# Shaping an antibody against a Phenylobacterium monooxygenase

The target was an antibiotic biosynthesis monooxygenase from Phenylobacterium, possibly just one domain of it: MYVITRRFQSMSSVAEAAARAEAGLAPMLVAATGFKGYHIIDAGGGVGLSVTMFETREDADRVKDRALDWIRQNLSDLYQGEPEVTAGEVIYSARPETMGGREASSVQTEARPH

The starting binder was an antibody Fv: VH: EVQLEQSGAELMKPGASVKISCKATGYTFTDAAIEWIKQRPGHSLEWIGEIQLRSGNLYYNEKVKGKVTFTADASSNTAYMQLSSLTSEDSAVYYCARTYRAESYWGQGTTLTVSS VL: DIELTQSPATLSVTPGDSVSLSCRASQSISSGLHWYQQKSHESPRLLIKYASTLMSGIPSRFSGSGSGTDFTLSINSVETEDFGVYFCQQVYLWPKTFGGGTKLDIK

In silico complex, binder last:
Amino acid sequence: MYVITRRFQSMSSVAEAAARAEAGLAPMLVAATGFKGYHIIDAGGGVGLSVTMFETREDADRVKDRALDWIRQNLSDLYQGEPEVTAGEVIYSARPETMGGREASSVQTEARPH
Amino acid sequence: EVQLEQSGAELMKPGASVKISCKATGYTFTDAAIEWIKQRPGHSLEWIGEIQLRSGNLYYNEKVKGKVTFTADASSNTAYMQLSSLTSEDSAVYYCARTYRAESYWGQGTTLTVSS
Amino acid sequence: DIELTQSPATLSVTPGDSVSLSCRASQSISSGLHWYQQKSHESPRLLIKYASTLMSGIPSRFSGSGSGTDFTLSINSVETEDFGVYFCQQVYLWPKTFGGGTKLDIK
């Protein structure tokens, strides 16, 4: 899994940026091959974060420039400077088992002691 | 302060090609996208596509695939749209529009007439 | 492609009247709708972005509302400079598409 983080500063409204992203960016990301998740975080203090997740780096690379083009054209009135971008492979992940306590969960649960 | 000046009206024959220019002033040319829009008389506006000047990426409406080519010359701050294999359906006013920081500024339009 | 249906096609009013223009999308587009004004012999001008955000330099008598499929542009107390054609545009999915327009005429 490959993750792209973007950190925005001096934001006038993270909520407005999220609303615009829902209205014009998220549909393109959701439809992209290998899409795994998209989160916008209000970190307070005028700081916004976005986390975009794909199955592979190649999946992310196919859409990252179009996403950045969209951000600059549609959100740059809401922040100052350039967003700080950090991206990389996920090398460890821990999540609750989501099988509602039922199906294949016992096999995976036994394999990941914490 | 932002201005988009388009090339003048064109009278063309079917089957020809035409290149419409859009010269940008009053801002850093590579900061913005240039979008292209078609308006036939009595019809709505049609989005043709855009050139993203910072990245160099081109985005076309699928309906114009093979008809339209976008180019740009950063040294002259000019974007171009070429239309090929002209038909009477291509007769319209064509606009360029600059989009940056969620603002949109439009050129004056270029009238294309295709007649036999 | 997402279709936008504008109504009415023509609206005749006297300066000072208040009016509402409708734009309906063929599917939910969230708030991904812009409004443009085109006066006679001019290029279009962006009035409202993302359903409700008024652009700098646009008079406060203009406002936008709605989300999902139903959107409204309102003009409170129409002035003579407001006559022209109004287009909605969706920016939710590519290709971006425009409505057929509403012509605002003087009565």
């Amino acid at each position: 899994m490959y993750v792209i983080t973007r950190r925005f500063q001096s934001m006038s409204s993270v909520a407005e940026a999220a609303a615009r992203a829902e209205a014009g960016l998220a549909p393109m990301l959701v439809a992209a091959t290998g899409f795994k998740g998209y989160h916008i975080i209000d970190a307070g203090g005028g700081v916004g974060l976005s986390v975009t997740m794909f199955e592979t780096r190649e999946d992310a690379d196919r859409v990252k420039d179009r996403a950045l083009d969209w951000i600059r054209q549609n959100l740059s009135d809401l922040y100052q400077g350039e967003p700080e971008v950090t991206a990389g492979e996920v090398i460890y992940s821990a999540r609750p088992e989501t099988m509602g306590g039922r199906e294949a969960s016992s096999v995976q649960t036994e394999a990941r002691p914490h | 302060e932002v201005q988009l000046e388009q090339s003048g009206a064109e009278l063309m024959k079917p089957g020809a090609s035409v290149k419409i220019s859009c010269k940008a002033t009053g801002y850093t040319f590579t900061d913005a996208a240039i979008e292209w829009i078609k308006q036939r008389p009595g019809h709505s506006l049609e989005w043709i596509g855009e050139i993203q000047l910072r990245s160099g990426n081109l985005y076309y409406n699928e309906k114009v695939k093979g008809k339209v080519t976008f180019t740009a010359d950063a040294s002259s701050n000019t974007a171009y749209m070429q239309l090929s294999s002209l038909t009477s359906e291509d007769s319209a006013v064509y606009y360029c529009a600059r989009t940056y920081r969620a603002e949109s500024y439009w050129g004056q339009g270029t009238t294309l007439t295709v007649s036999s | 492609d997402i279709e936008l249906t504008q109504s009415p096609a023509t609206l005749s009013v006297t300066p000072g009247d208040s009016v509402s223009l409708s734009c309906r999308a063929s599917q939910s587009i969230s708030s991904g709708l812009h409004w443009y004004q085109q006066k006679s012999h001019e290029s279009p001008r962006l009035l409202i972005k993302y359903a409700s955000t008024l652009m700098s330099g646009i008079p406060s008598r203009f406002s936008g509302s709605g989300s999902g499929t139903d959107f409204t542009l309102s003009i409170n107390s129409v002035e003579t400079e407001d006559f022209g054609v109004y287009f909605c545009q969706q920016v939710y999915l590519w290709p971006k598409t425009f409505g057929g327009g509403t012509k605002l005429d003087i009565k």

The site was mostly helical, spanning Glu16 to Pro27 and Asp65 to Asp77. We mark antibody residues H: or L:, numbered sequentially along each chain, and leave target residues unprefixed. All structures and changes in binding here were computed, not measured. Each design was built on and compared with the best so far, called the template.

## The heavy chain along Arg66 to Asp77

We begin with H:Y59W, in CDR-H2, where the tyrosine lay against Arg66 and hydrogen-bonded to Asp69. Predicted binding was greatly reduced. The complex could not be modelled with confidence; perhaps the larger ring did not fit.

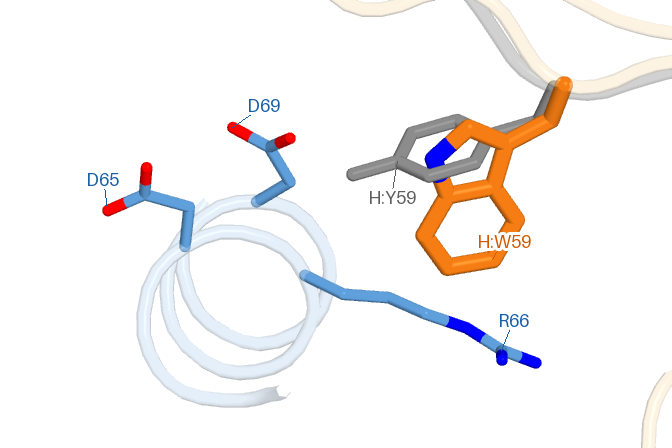
H:Y59W overlaid on the template's pose by Asp65, Arg66 and Asp69, with the old side chain gray, the new orange and target residues blue. Throughout, dashed lines are the polar contacts of just the one model drawn; the discussion ignores those that don't recur across predictions.

Next came H:Q52Y/H:R101H. The glutamine touched Asp69, while the CDR-H3 arginine lay along Ser76 and Asp77, hydrogen-bonding to the Ser76 backbone. The pair gave a predicted gain and became the template. H:Tyr52 reached Gln73 as well as Asp69, and H:His101 bonded to the Asp77 backbone instead. The ring's broader coverage may have helped, though neither substitution was tested alone.

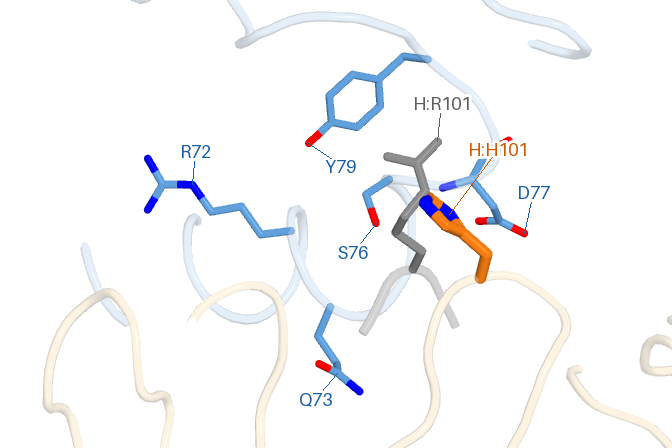
H:R101H near Ser76 and Asp77.

H:Y59F/L:Y92F removed the hydroxyls from the tyrosine at Arg66 and Asp69 and from a CDR-L3 tyrosine resting on Ala23 and Pro27. A large predicted loss followed. With no reliable pose, we cannot say which removal mattered.

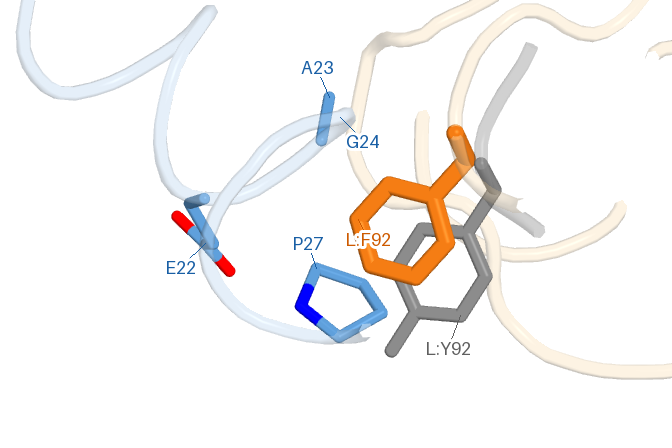
L:Y92F overlaid on the template's pose, near Ala23 and Pro27.

H:R54Y replaced an arginine that formed a salt bridge with Glu82 but pressed against the like-charged Arg72. Predicted binding was essentially unchanged, and the template stayed. The tyrosine hydrogen-bonded to Arg72 and touched His114, so relief from repulsion may have offset the lost bridge.

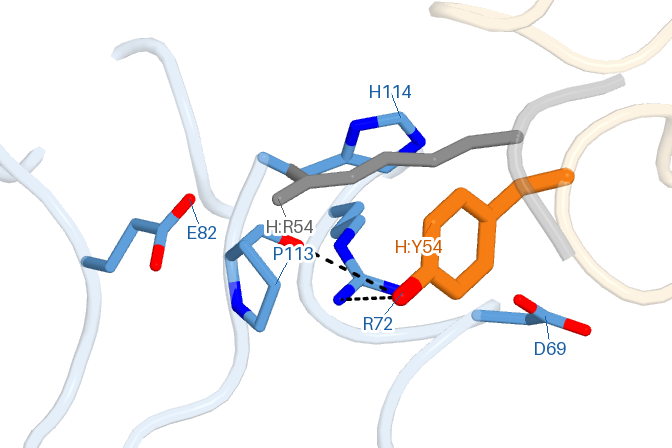
H:R54Y among Arg72, Glu82 and His114.

H:R54I/L:S30D changed that arginine along with a CDR-L1 serine that touched Ala23 and hydrogen-bonded to Glu22. Predicted binding fell sharply, and the pose was uncertain. An aspartate beside Glu22 could be repelled, although the isoleucine may also have contributed.

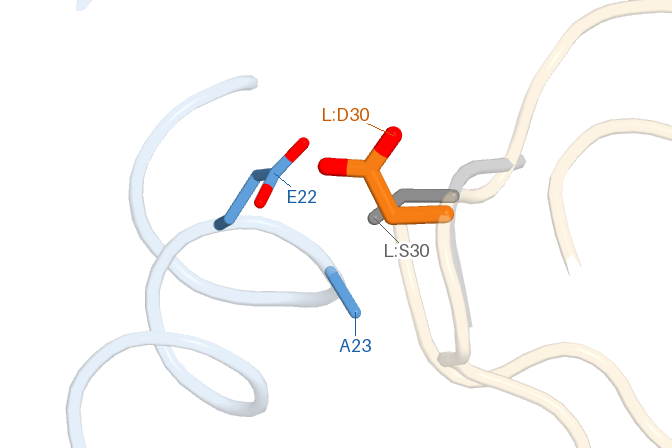
L:S30D overlaid on the template's pose, beside Glu22 and Ala23.

## CDR-H3 and the light-chain contacts

H:H101R/L:T53I exchanged the histidine on Ser76 and Asp77, plus a CDR-L2 threonine that only grazed Glu16 and Arg20. Predicted binding improved, and both were carried forward. The arginine recovered its bond to the Ser76 backbone, H:Tyr100 settled against Ser76, and L:Ile53 met Glu16, plausibly along its nonpolar stem. The credit cannot be divided between the substitutions.

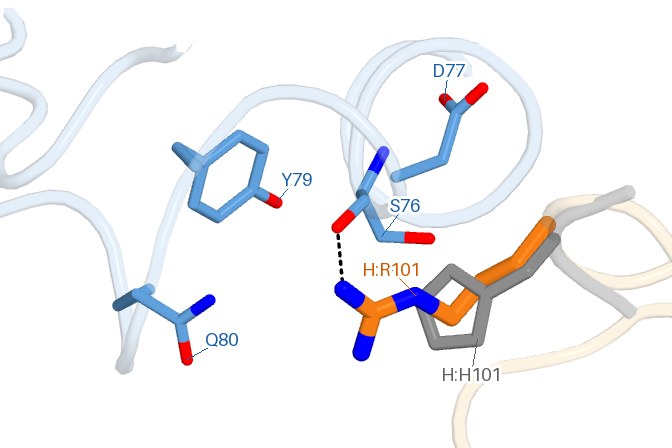
H:H101R near Ser76 and Asp77.

In H:A32L/L:L93A, the CDR-H1 alanine had scarcely reached Gln73, and the leucine had rested on Pro27. The result was a predicted loss. Neither replacement held a steady contact, and the binder shifted, giving up the H:Ala33 backbone bond to Gln73 and the Glu82 salt bridge. New hydrogen bonds from H:Tyr52 apparently did not compensate.

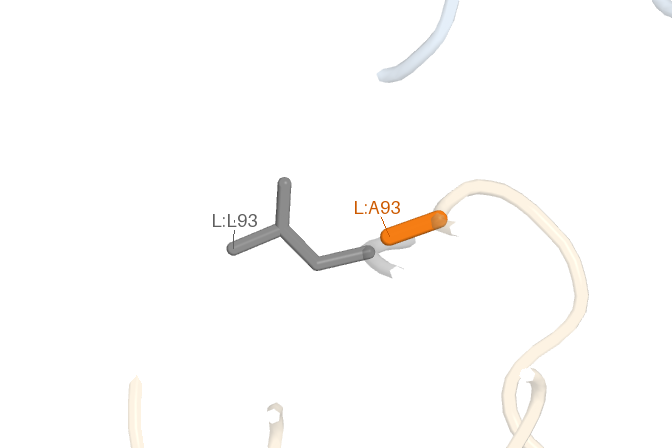
L:L93A with the template overlaid on the new pose, and no target residue near enough to draw.

L:Y92I/L:W94E replaced the CDR-L3 rings on Ala23 and Pro27 and on Arg66, respectively. Predicted binding was reduced. L:Glu94 and H:Glu50 formed salt bridges with Arg66, but L:Ile92 kept only Pro27, and the shifted pose again lacked the H:Ala33 bond and the Glu82 bridge. The new charge pairs may not have repaid that disruption.

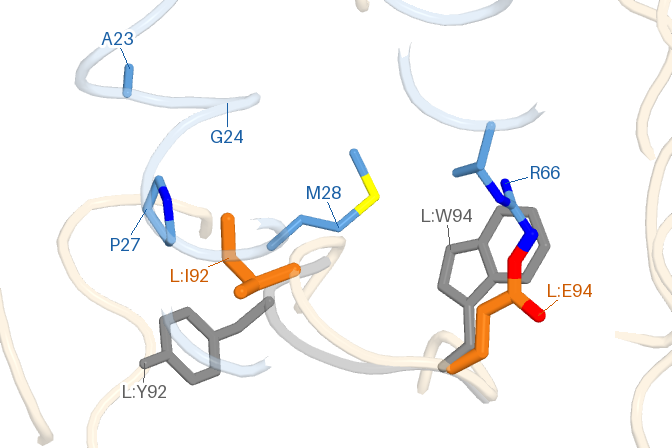
L:Y92I/L:W94E near Ala23, Pro27 and Arg66, with the template overlaid on the new pose.

L:Y50F took the hydroxyl from a CDR-L2 tyrosine that lay against Arg20, Ala23 and Asn74 and hydrogen-bonded to Asn74. This brought a predicted gain and a new template. Phenylalanine kept those neighbours and added Trp70, suggesting that nonpolar packing was worth more here than the hydrogen bond.

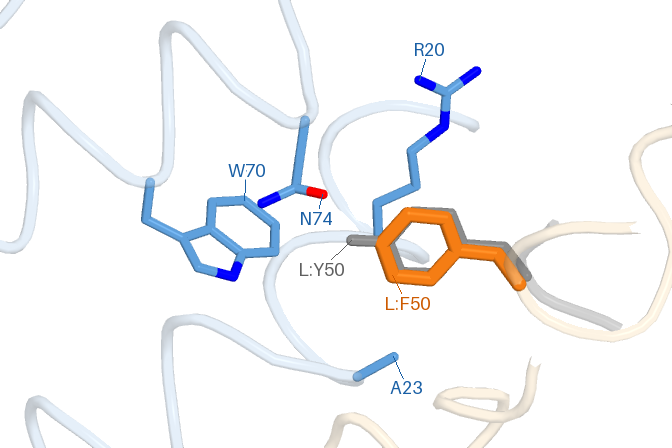
L:Y50F among Arg20, Ala23, Trp70 and Asn74.

## Around Asp69, Ser76 and Arg66

H:R54K/H:S55R altered the arginine between Arg72 and Glu82 and a serine hydrogen-bonded to Asp69. The predicted loss was large. H:Arg55 made a salt bridge with Asp69 but approached Arg72, while the lysine found no lasting partner. The backbone bonds from H:Ala33 and H:Thr99 to Gln73 also vanished, so the disturbance seems to have spread beyond CDR-H2.

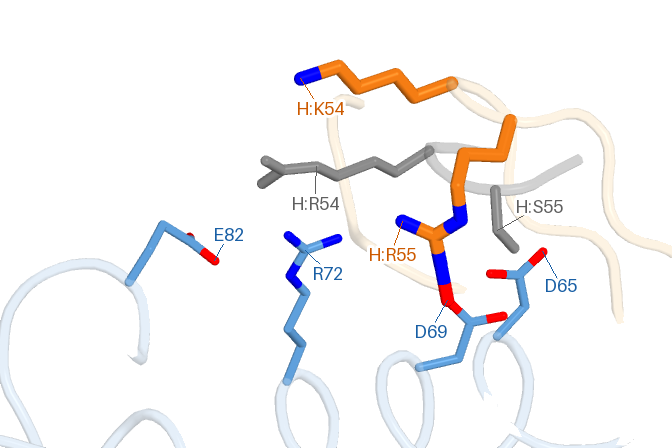
H:R54K/H:S55R near Asp69, Arg72 and Glu82.

H:R101K/L:S31T made conservative swaps at the arginine on Ser76 and Asp77 and a serine skimming Ala19 and Ala23. Predicted binding hardly moved, and neither was kept. Lysine retained the packing without the Ser76 hydrogen bond, which suggests that bond was dispensable; threonine remained peripheral.

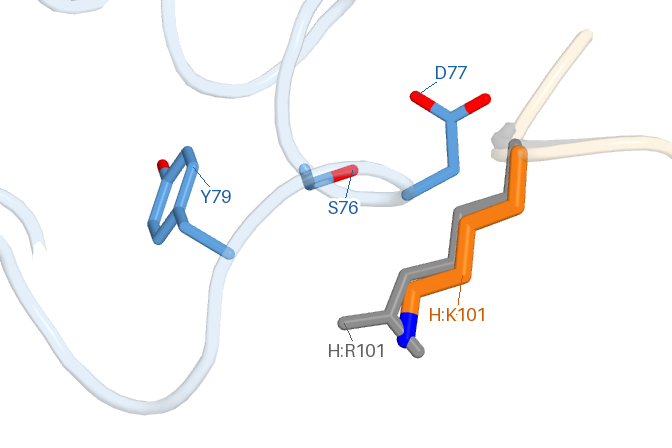
H:R101K near Ser76 and Asp77.

H:Y100R/L:F50Y changed the tyrosine on Ser76 and the phenylalanine beside Trp70. Here predicted binding was reduced. The arginine only brushed Arg72 and Ser76, and L:Tyr50 regained its Asn74 bond but lost Trp70. Undoing the earlier substitution probably explains at least part of the loss.

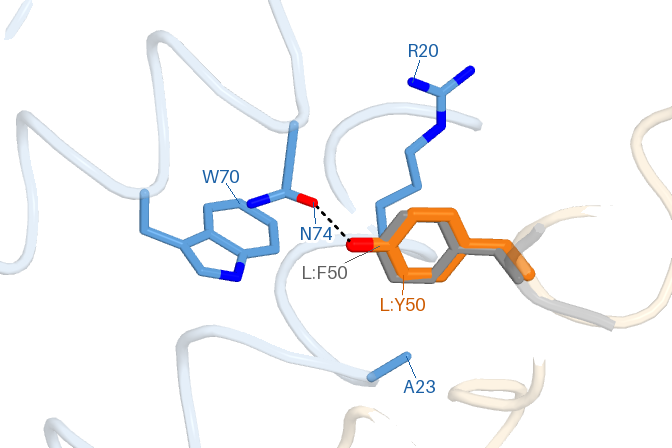
L:F50Y among Arg20, Ala23, Trp70 and Asn74.

H:Y59E put an acid in place of the tyrosine at Arg66 and Asp69. Predicted binding was about the same, leaving the template in place. Glutamate made only a glancing contact with Arg66, so the tyrosine's hydrogen bond was apparently not essential. The contacts do not explain why the aromatic replacements had fared so much worse.

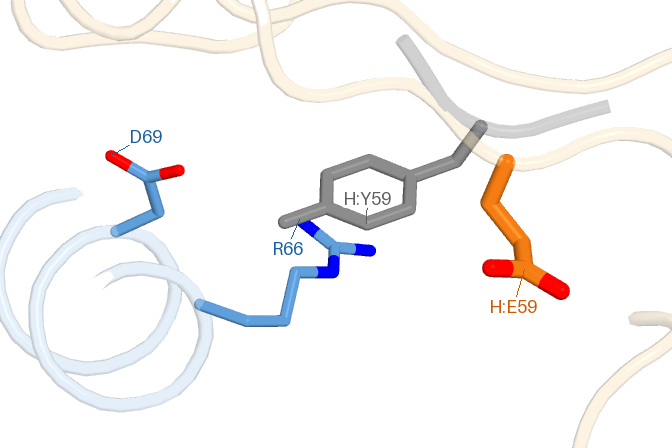
H:Y59E near Arg66 and Asp69.

## Rings and their smaller neighbours

H:Y100N/L:F50Q traded the rings on Ser76 and beside Trp70 for amides. Predicted binding dropped steeply, with no trustworthy pose. Smaller polar groups presumably could not supply the same packing.

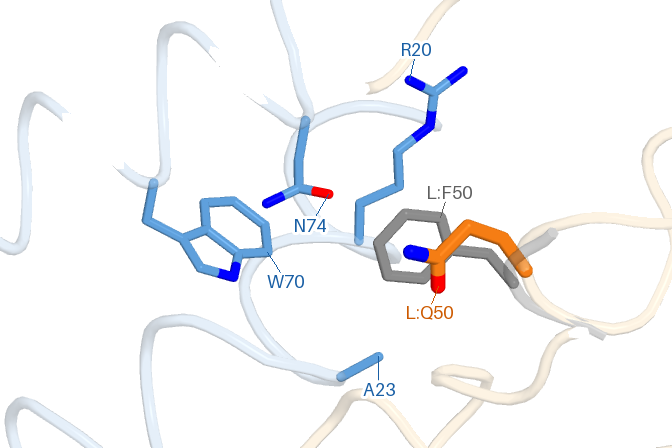
L:F50Q overlaid on the template's pose, near Arg20, Ala23, Trp70 and Asn74.

L:G32D/L:Y92G added a side chain at a glycine just within reach of Ala23 and removed the ring on Ala23 and Pro27. This produced a large predicted loss and an unresolved pose. Either uncovering that nonpolar patch or putting a charge beside it could have been responsible.

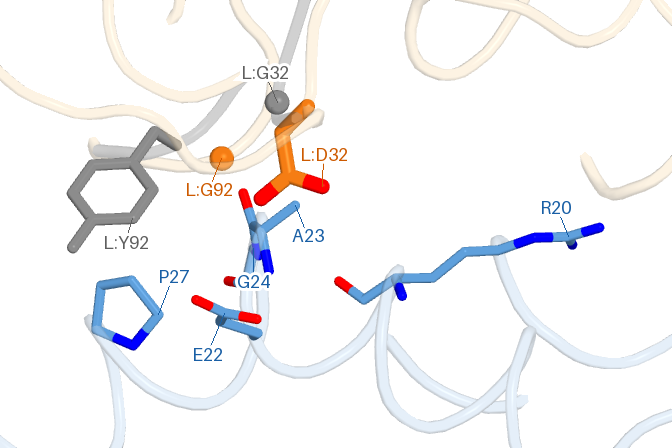
L:G32D/L:Y92G overlaid on the template's pose, near Glu22, Ala23 and Pro27.

H:A32S/L:W94D changed the alanine near Gln73 and the tryptophan on Arg66. Predicted binding was effectively unchanged, so the template stood. Serine stayed marginal, while aspartate formed a salt bridge with Arg66 that may have stood in for the ring's packing.

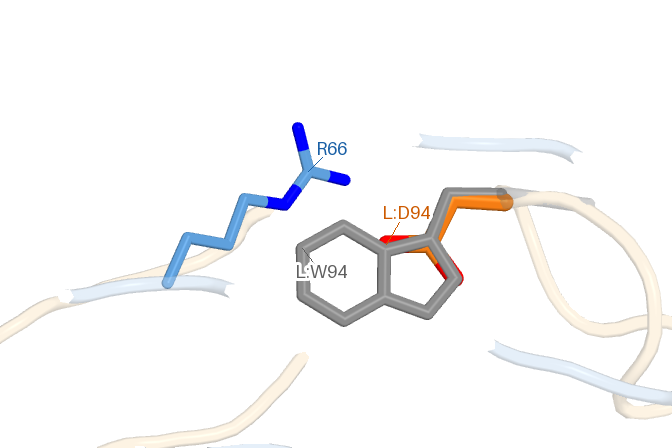
L:W94D beside Arg66.

H:S55A/H:T99R replaced the serine bonded to Asp69 and the threonine whose backbone bonded to Gln73. Predicted binding was much reduced, and no dependable pose emerged. Alanine cannot make the serine's hydrogen bond, and arginine may have crowded CDR-H3, but these remain guesses.

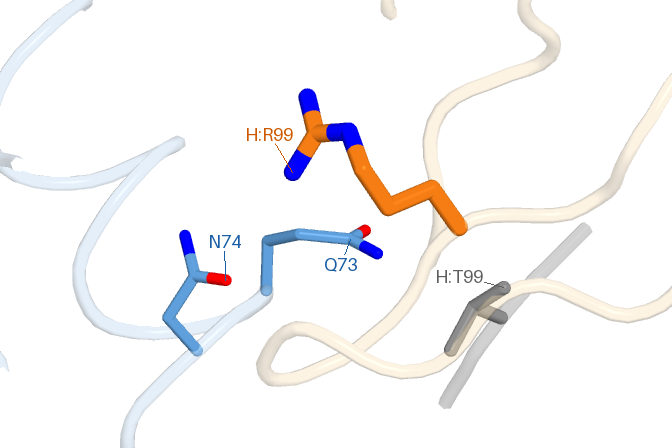
H:T99R overlaid on the template's pose, near Gln73 and Asn74.

H:Y52N/L:S31F shrank the tyrosine on Asp69 and Gln73 and enlarged the serine near Ala19 and Ala23. The outcome was a large predicted loss. Asparagine hardly reached Asp69, and phenylalanine merely grazed Ala23. Gln73 gained a backbone bond to H:Ala102 but lost those to H:Ala33 and H:Thr99, consistent with the tyrosine having helped to seat the heavy chain.

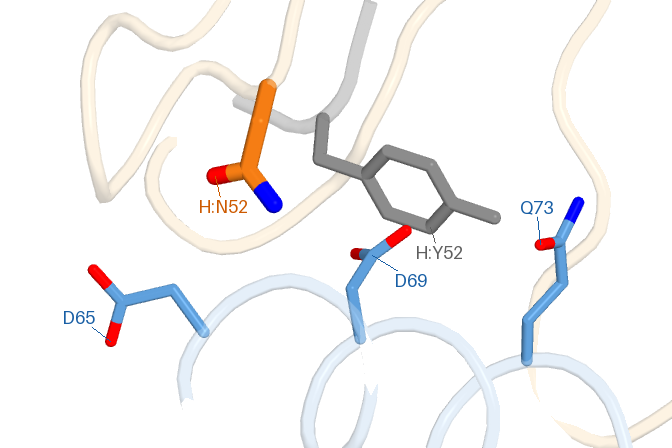
H:Y52N near Asp69 and Gln73.

## What the target favors

The best design carried H:Q52Y, L:Y50F and L:T53I, with H:Arg101 restored. Its interface was confidently modelled, and its predicted binding was greatly improved over the start.

Its sequence was: VH: EVQLEQSGAELMKPGASVKISCKATGYTFTDAAIEWIKQRPGHSLEWIGEIYLRSGNLYYNEKVKGKVTFTADASSNTAYMQLSSLTSEDSAVYYCARTYRAESYWGQGTTLTVSS VL: DIELTQSPATLSVTPGDSVSLSCRASQSISSGLHWYQQKSHESPRLLIKFASILMSGIPSRFSGSGSGTDFTLSINSVETEDFGVYFCQQVYLWPKTFGGGTKLDIK

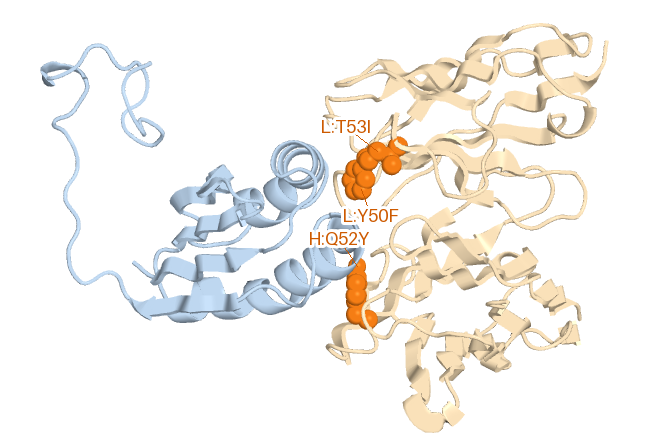
The final complex, with the target pale blue, the binder pale orange and side chains differing from the start as orange spheres.

The predictions favored rings against the helices. The clearest case was phenylalanine at L:50, beside Trp70 and Asn74. Tyrosine at H:52 and isoleucine at L:53 each arrived in an improved pair. The predictions also supported keeping H:Tyr100 on Ser76, L:Tyr92 and L:Leu93 over Pro27, and the small hydrogen-bond donor H:Ser55 at Asp69, though all were changed only in pairs. The backbone bonds to Gln73 looked worth protecting, since several poorer designs lost one or both.

There was more latitude elsewhere: arginine or tyrosine at H:54, arginine or lysine at H:101, tyrosine or glutamate at H:59, and tryptophan or aspartate at L:94. The predictions argued against tryptophan at H:59 and, less directly, against acids near Glu22 and Ala23 or long basic side chains at H:55 and H:99. No substitution that made a new salt bridge came with a predicted gain; the gains came with broader packing.